Side-chain substitutions in a minibinder against a TfoX N-terminal domain-containing protein

The target is a TfoX N-terminal domain-containing protein from Microbacteriaceae.

Target sequence: MAEGFNQAFADVAFALQSDPDDDVTLDGDRLLVKGRLFAYLDGSALVVDLPAPRSADLIERGVAQPATGSTAATGAWTAITAEDDWPELASEAHQFVGEPAVGRDS

Starting binder sequence: NKRYIKERGDVEIYISLNDNPKYGLMVGVVIPDKNEAEKIANEIEKIVREVVKEEDLLLFKILSAVKNGGLTVLVKVKRKEVAEELAKRILN

Co-folded model of the target and the binder:
């Protein structure tokens, strides 16, 4: 495995960049939706920006831990160590951060 | 999901075969060396055109790999046997 390369993270990035919306950018270990950071790799953990209730539930169940990021989270930065959980949770973060909060009617 | 590393010329490339319920069947190739990236990506595109019939090809993208200046080739296909054959051909 090449130095600094994480293939599980690359697999998540591939999936998200295959989305028809084509709104995901990979910047090193960071994933951005329309320029907004929603996930990043920190050592062996994927840190994702999830709605606060979702983050709290995952932490309570012992499958995630609280995290901090270089930028403020929309919800809560949540560290995930089990790679099997990365695709679903990264997709949730993508949808959460990428969806505008306004636009109630449509 | 299956992951492979292959030496291609003077660089290592990383191939993944993903079967994702949400995003479908994907073959991803990371070419982390900017000096060889375009040449290798073009070779991979040729393999894709040989292996994957137009009716089975759902997505073909060549993306920048910003961290190392290289390229990523992303292919989505309809059928698992096509994805497996593509990965095998890239590994050869």
């Amino acid at each position: 495995m090449a130095e600094g390369f994480n293939q599980a993270f690359a697999d998540v990035a591939f999936a998200l960049q295959s989305d028809p919306d084509d709104d995901v950018t990979l910047d090193g270990d960071r994933l951005l939706v329309k320029g907004r950071l929603f996930a990043y790799l920190d050592g062996s953990a994927l840190v994702v920006d999830l709605p606060a209730p979702r983050s709290a539930d995952l932490i309570e169940r012992g499958v995630a831990q609280p995290a901090t990021g270089s930028t403020a989270a929309t919800g809560a930065w949540t560290a995930i160590t089990a790679e099997d959980d990365w695709p679903e949770l990264a997709s949730e973060a993508h949808q959460f951060v990428g969806e505008p909060a306004v636009g109630r009617d449509s | 999901n299956k992951r492979y590393i292959k030496e291609r010329g003077d660089v290592e490339i990383y191939i993944s075969l993903n079967d994702n319920p949400k995003y479908g069947l994907m073959v991803g190739v990371v070419i982390p060396d900017k000096n060889e990236a375009e040449k290798i990506a073009n070779e991979i595109e040729k393999i894709v055109r040989e292996v994957v019939k137009e009716e089975d090809l759902l997505l073909f993208k060549i993306l920048s790999a910003v961290k190392n200046g290289g390229l990523t080739v992303l292919v989505k296909v309809k059928r698992k046997e096509v994805a497996e054959e593509l990965a095998k051909r890239i590994l050869n």

All structures and binding outcomes here are computational estimates, and none has been measured.

1. Each variant is compared with the baseline, the best design so far, which at first is the starting binder. Tyr14→Val shortens a residue on the binder's second strand that lightly touches target Met1, Ala2, Phe5 and Gln7. This variant has lower predicted affinity than the baseline and is set aside. It cannot be placed reliably on the target, so its contacts are unknown. Valine may be too short to reach the target's N-terminal segment, suggesting that even light contacts can matter.

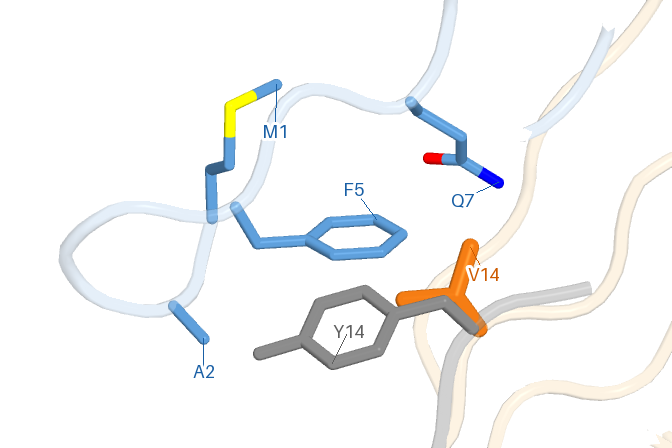
Binder Tyr14→Val, with the old side chain in gray, the new one in orange, and target Met1, Ala2, Phe5 and Gln7 in blue. Only one of the repeated predictions is pictured each time, with dashes for its possible hydrogen bonds; the text follows the consensus of the predictions, so the two can differ.

2. Arg49→Pro alters a position in the binder's first helix with no stable target contact, while Leu59→Ile alters a fourth-strand residue resting against target Ser18. In silico, the pair should leave affinity about the same, and the baseline stays. The binder shifts, but Ile59 still meets target Ser18 and Pro49 makes no lasting contact. Isoleucine probably supplies much the same nonpolar surface as leucine.

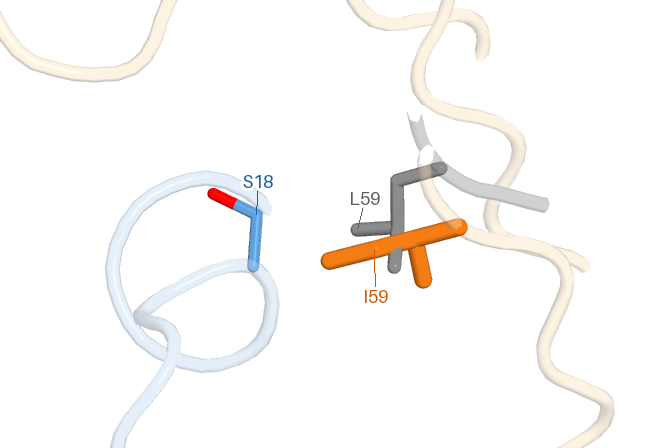
Binder Leu59→Ile beside target Ser18.

3. Asn20→Asp puts a negative charge on the binder's second strand, where asparagine grazes target Ala15 and Pro87. Once it is made, the binder is expected to grip about as tightly as the baseline, and the substitution is not kept. In a shifted pose, Asp20 lies against target Phe14, while binder Tyr23, Val30 and Ala65 pick up target Leu26, Pro20 and Pro87, respectively. New contacts evidently need not add up to a better interface.

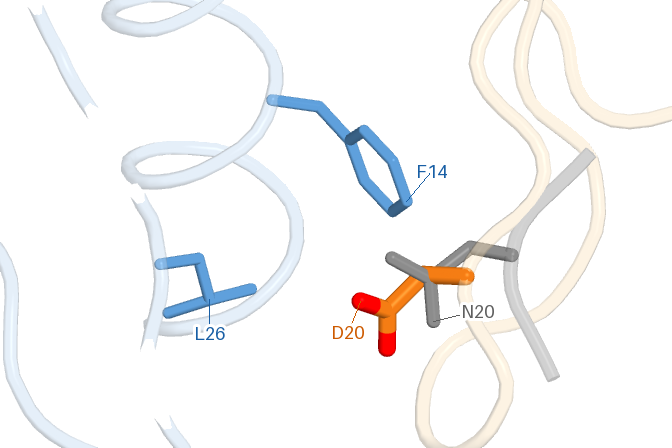
Binder Asn20→Asp with target Phe14 and Leu26.

4. Tyr14→Ser removes the binder ring that brushes the target's N-terminal segment, and Gly28→His adds a side chain where the binder's third strand just reaches target Phe14. With both in place, the binder is predicted to underperform the baseline, and neither is retained. No dependable binding arrangement emerges. Losing tyrosine could be explanation enough, as in variant 1, although histidine might also crowd target Phe14.

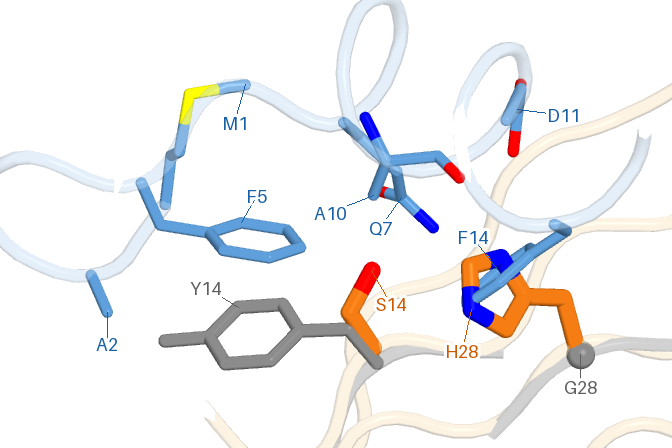
Binder Tyr14→Ser and Gly28→His with target residues including Met1, Phe5, Gln7 and Phe14.

5. Tyr23→Ile replaces a third-strand binder residue that contacts target Ala15 and hydrogen-bonds to target Ser91. Alongside it, Leu74→Glu replaces a fifth-strand residue lying against target Phe14 and Ser18. Predicted affinity is lower than for the baseline, so the pair is dropped. The binder's placement is uncertain, but either change could be costly: isoleucine has no hydroxyl for the hydrogen bond, and glutamate would bring a charge against a nonpolar ring.

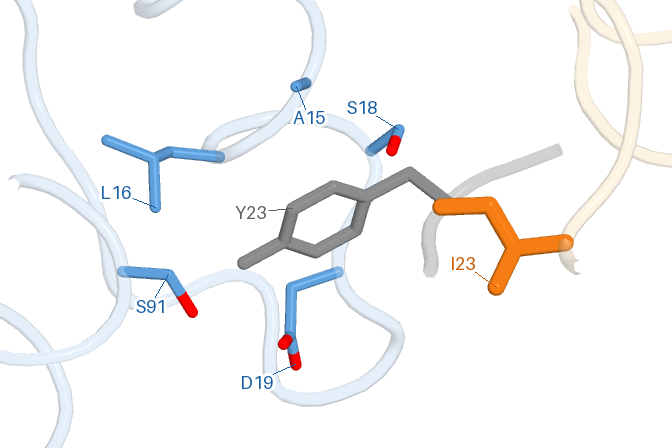
Binder Tyr23→Ile with target Ala15, Leu16, Ser18, Asp19 and Ser91.

6. Glu12→Tyr and Tyr14→Phe both fall on the binder's second strand. Glu12 has no consistent partner, and Tyr14 skims target Met1, Ala2, Phe5 and Gln7. In silico, these substitutions should lower affinity, and they are not carried forward. The model gives no trustworthy pose. Since phenylalanine keeps the ring, the tyrosine hydroxyl may matter, but the new bulk at binder position 12 could equally be responsible.

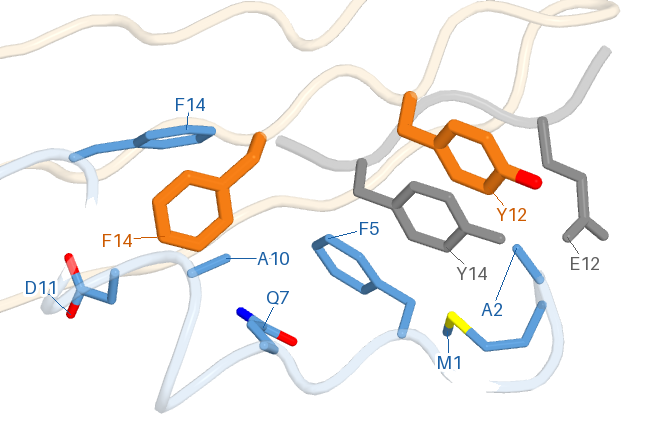
Binder Glu12→Tyr and Tyr14→Phe with target residues including Met1, Ala2, Phe5 and Gln7.

7. Ile5→Val trims a first-strand binder residue with no regular target contact, and Lys67→Pro removes a loop lysine that forms a salt bridge with target Asp29. Once both are made, the binder is expected to hold on about as tightly as the baseline, which remains unchanged. The pose moves, with Val5 grazing target Gln7 and Pro67 resting on target Gly28. The salt bridge may contribute little, or the new packing may offset its loss.

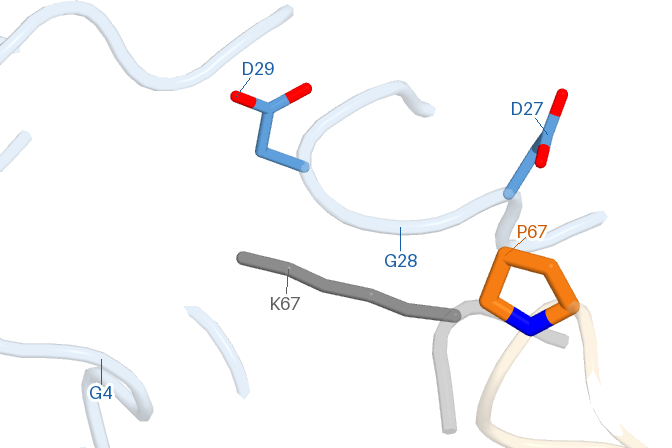
Binder Lys67→Pro with target Gly4, Asp27, Gly28 and Asp29.

8. Tyr14→Glu exchanges the binder ring near the target's N-terminus for an acid, and Lys67→Thr removes the binder's salt-bridge partner for target Asp29. With these in place, the binder is predicted to fall short of the baseline, and both are discarded. Its contacts cannot be assigned reliably. Suspicion falls mainly on position 14, because replacing that tyrosine alone is unfavorable, whereas variant 7 tolerates losing the lysine.

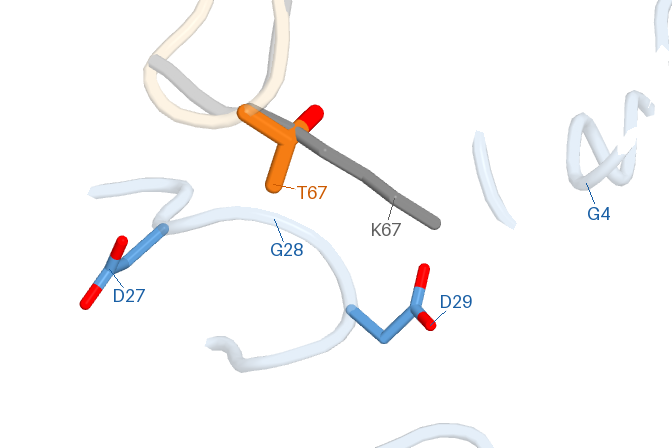
Binder Lys67→Thr with target Gly4, Asp27, Gly28 and Asp29.

9. Leu63→Phe enlarges a residue on the binder's fourth strand that sits against target Gln17. The variant's computed affinity is lower than the baseline's, so leucine stays. No convincing pose is found. Both side chains are hydrophobic, which suggests a problem of shape: a broad, rigid ring may not fit where leucine does.

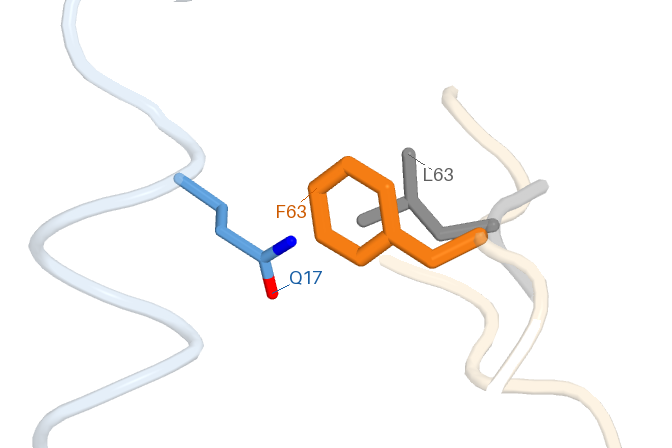
Binder Leu63→Phe beside target Gln17.

10. Ile5→Met changes a binder residue without a stable partner, while Tyr23→Arg replaces the binder ring that touches target Ala15 and hydrogen-bonds to target Ser91. In silico, the pair should reduce affinity, and it is not adopted. The bound arrangement is unresolved. Tyr23 is the likelier loss, since flexible, charged arginine can donate hydrogen bonds but may not reproduce a ring's packing against the target helix.

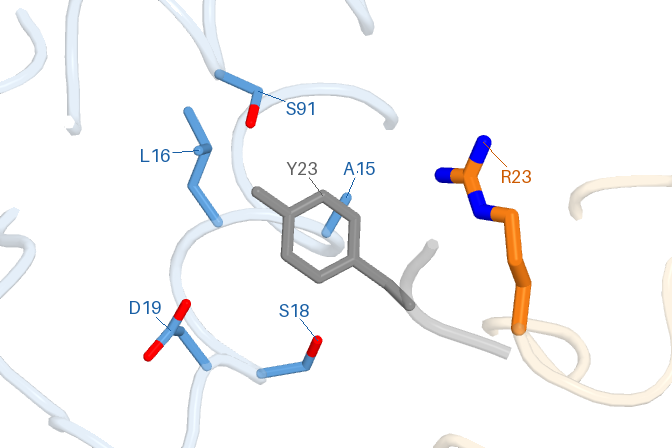
Binder Tyr23→Arg with target Ala15, Leu16, Ser18, Asp19 and Ser91.

11. Asn1→Ser changes the binder's first residue, which has no persistent target contact. Thr72→Ser removes a methyl group from a fifth-strand residue lying against target Phe14. Once both are made, the binder is predicted to grip far more tightly, and this variant becomes the baseline. The pose shifts, Ser1 hydrogen-bonds to target Asp11, and Ser72 still meets target Phe14. The new bond may anchor the binder's terminus, and the smaller residue at 72 may let the sheet settle against the target helix. Neither substitution is tested alone, so the credit belongs to the pair.

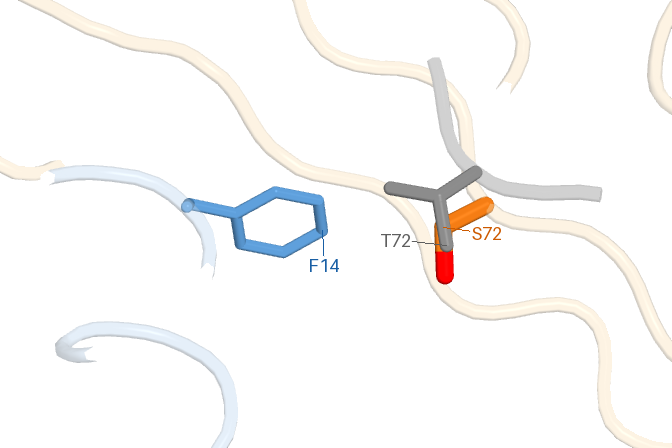
Binder Thr72→Ser beside target Phe14.

12. Met26→Gln and Leu63→His make the binder's sheet more polar, at a third-strand position touching target Ala15 and a fourth-strand position touching target Gln17. With both in place, the binder is predicted to underperform the new baseline by a wide margin, and they are dropped. Gln26 hydrogen-bonds to the backbone of target Phe14. His63 stays against target Gln17 and hydrogen-bonds to target Asp22, while binder Tyr23 loses the contact with target Asp19 that it has in the baseline. The new bonds probably fail to repay the cost of stripping water from polar groups and giving up nonpolar packing.

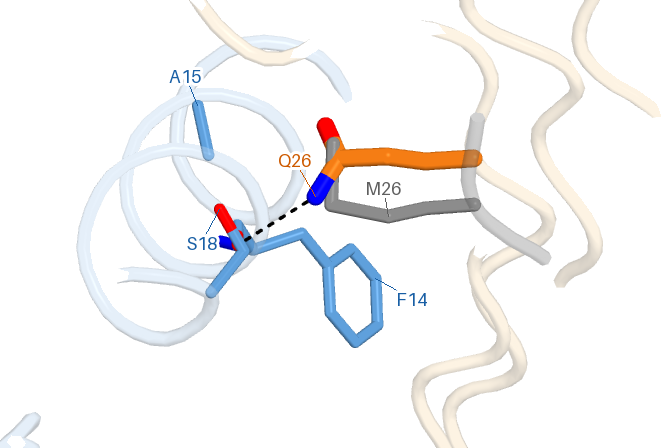
Binder Met26→Gln with target Phe14, Ala15 and Ser18.

13. Tyr4→His alters a first-strand binder residue that, in the current baseline, makes a backbone hydrogen bond with target Gln7. Predicted affinity is far lower, so tyrosine is retained. His4 has no lasting target contact. Binder Arg3 also loses its packing with target Ala8 and its salt bridge to target Asp11, and binder Tyr14 no longer rests on target Gln7. The Tyr4 side chain may therefore help position the strand so that its neighbors can engage.

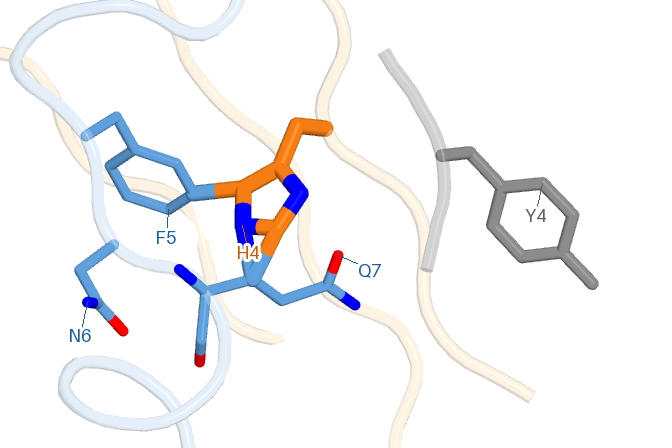
Binder Tyr4→His with target Phe5, Asn6 and Gln7.

14. Met26→Leu introduces a branched side chain where the binder meets target Ala15, and Leu74→Ser shrinks the binder residue covering target Phe14 and Ser18. In silico, the pair should lower affinity sharply, and the baseline stands. No reliable pose is obtained. As in variant 5, a polar residue at 74 plausibly deprives target Phe14 of a hydrophobic partner, although neither variant isolates that change.

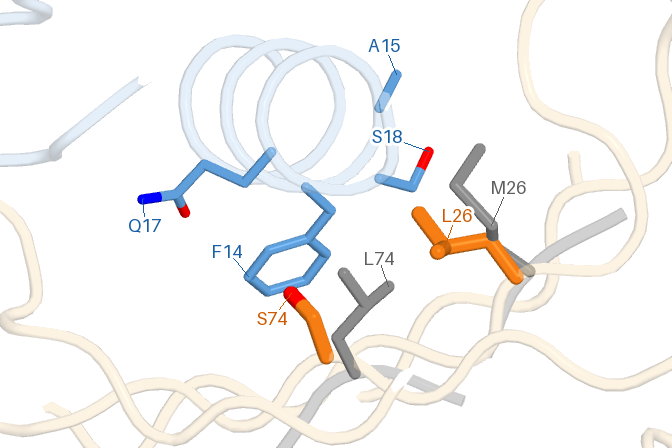
Binder Met26→Leu and Leu74→Ser with target Phe14, Ala15, Gln17 and Ser18.

15. Tyr23→Arg is now combined with Lys76→Asn. Binder Tyr23 lies against target Ala15 and Asp19 and hydrogen-bonds to target Ser91, while binder Lys76, on the fifth strand, touches target Ser18. Once both are replaced, the binder is expected to grip far more loosely than the baseline, and neither change is kept. Its position on the target is unclear. Every variant lacking Tyr23 fares poorly, which points toward that ring, but shortening Lys76 may also contribute.

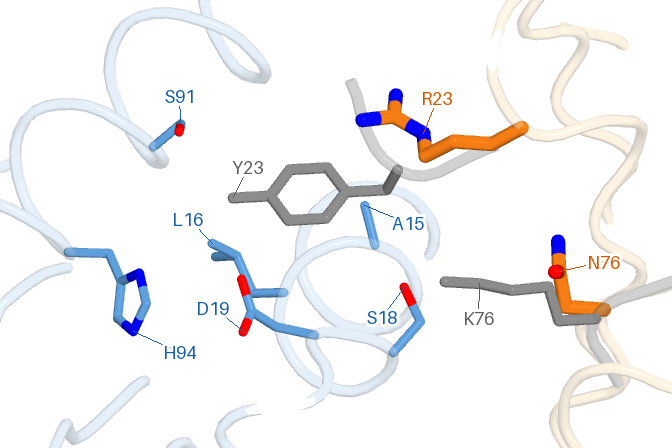
Binder Tyr23→Arg and Lys76→Asn with target residues including Ala15, Ser18, Asp19 and Ser91.

16. Glu12→Asp shortens a binder side chain that now hydrogen-bonds to the backbone of target Met1. Ala65→Glu enlarges a binder loop residue that brushes target Leu26 and Gly28. With these in place, the binder is predicted to fall far below the baseline, and both are set aside. Asp12 only grazes target Met1, and Glu65 only grazes target Leu26. Binder Tyr14 loses its packing with target Gln7, and binder Tyr23 its hydrogen bond to target Ser91. Aspartate may be too short to keep the bond, while glutamate may be poorly suited to a spot near target Asp27 and Asp29.

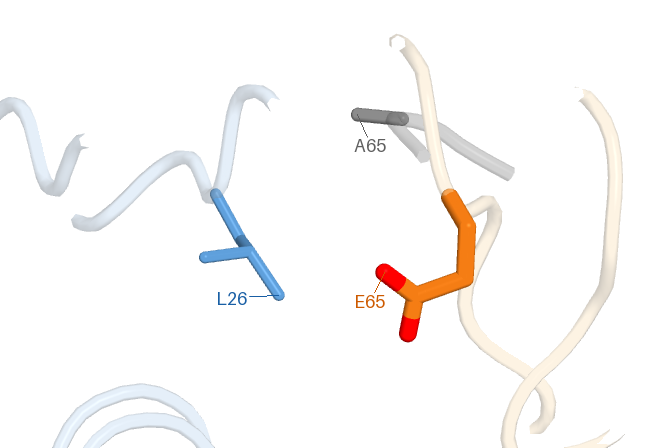
Binder Ala65→Glu beside target Leu26.

17. Ala65→Gly removes the methyl group from the same binder loop residue, in light contact with target Leu26 and Gly28. This variant has higher predicted affinity than the baseline and replaces it. Gly65 forms a backbone-to-backbone hydrogen bond with target Gly28, and binder Lys67 regains the salt bridge to target Asp29 seen in the starting design. Glycine's small size and conformational freedom probably let the two loops approach more closely.

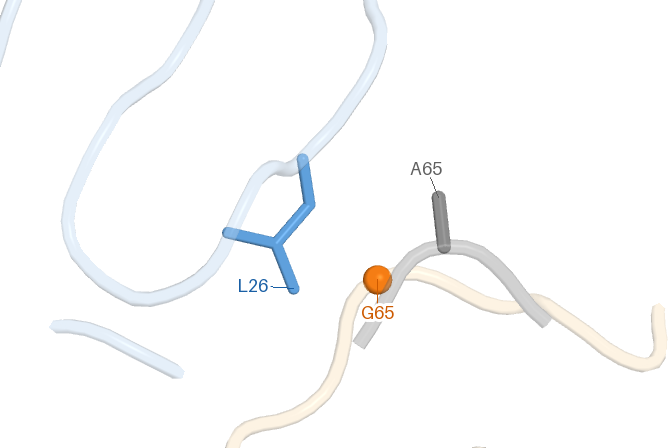
Binder Ala65→Gly beside target Leu26.

The best design overall is variant 17, which carries Asn1→Ser, Thr72→Ser and Ala65→Gly. It ranks far above the starting binder in the predictions, and its interface is modelled with confidence.

Final binder sequence: SKRYIKERGDVEIYISLNDNPKYGLMVGVVIPDKNEAEKIANEIEKIVREVVKEEDLLLFKILSGVKNGGLSVLVKVKRKEVAEELAKRILN

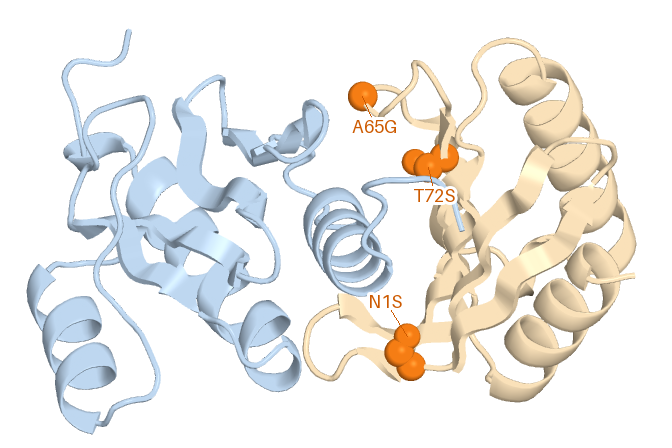
The whole final complex, with the target in pale blue, the binder in pale orange and the side chains that differ from the start as orange spheres.

The predictions favor a binder sheet that presents mostly nonpolar side chains to the target helix around Phe14, Ala15, Gln17 and Ser18. Binder Met26, Val30, Leu59, Leu63 and Leu74 supply this surface, and isoleucine appears acceptable at 59. Tyrosine is preferred at binder positions 14 and 23, where it combines packing with hydrogen bonding. Tyr14 lies against target Met1, Ala2 and Phe5 and bonds to the Ala2 backbone, while Tyr23 covers target Ala15, Leu16 and Asp19 and bonds to target Ser91. Binder Tyr4 seems to support its neighbors' contacts.

Around this center, the favored design meets the target's acids with complementary groups: binder Ser1 and Arg3 at target Asp11, binder Lys61 at target Asp22, and binder Lys67 at target Asp29. Binder Glu12 has the length to reach the target's N-terminal backbone. Small residues are favored at particular binder sites, with serines at 1 and 72 as a pair and glycine at 65.

The predictions argue against replacing binder Tyr4 or Tyr14 and against a ring at position 63. With less certainty, because the substitutions come in pairs, they also disfavor losing Tyr23, placing polar residues at 26 or 74, and putting an acid at 65.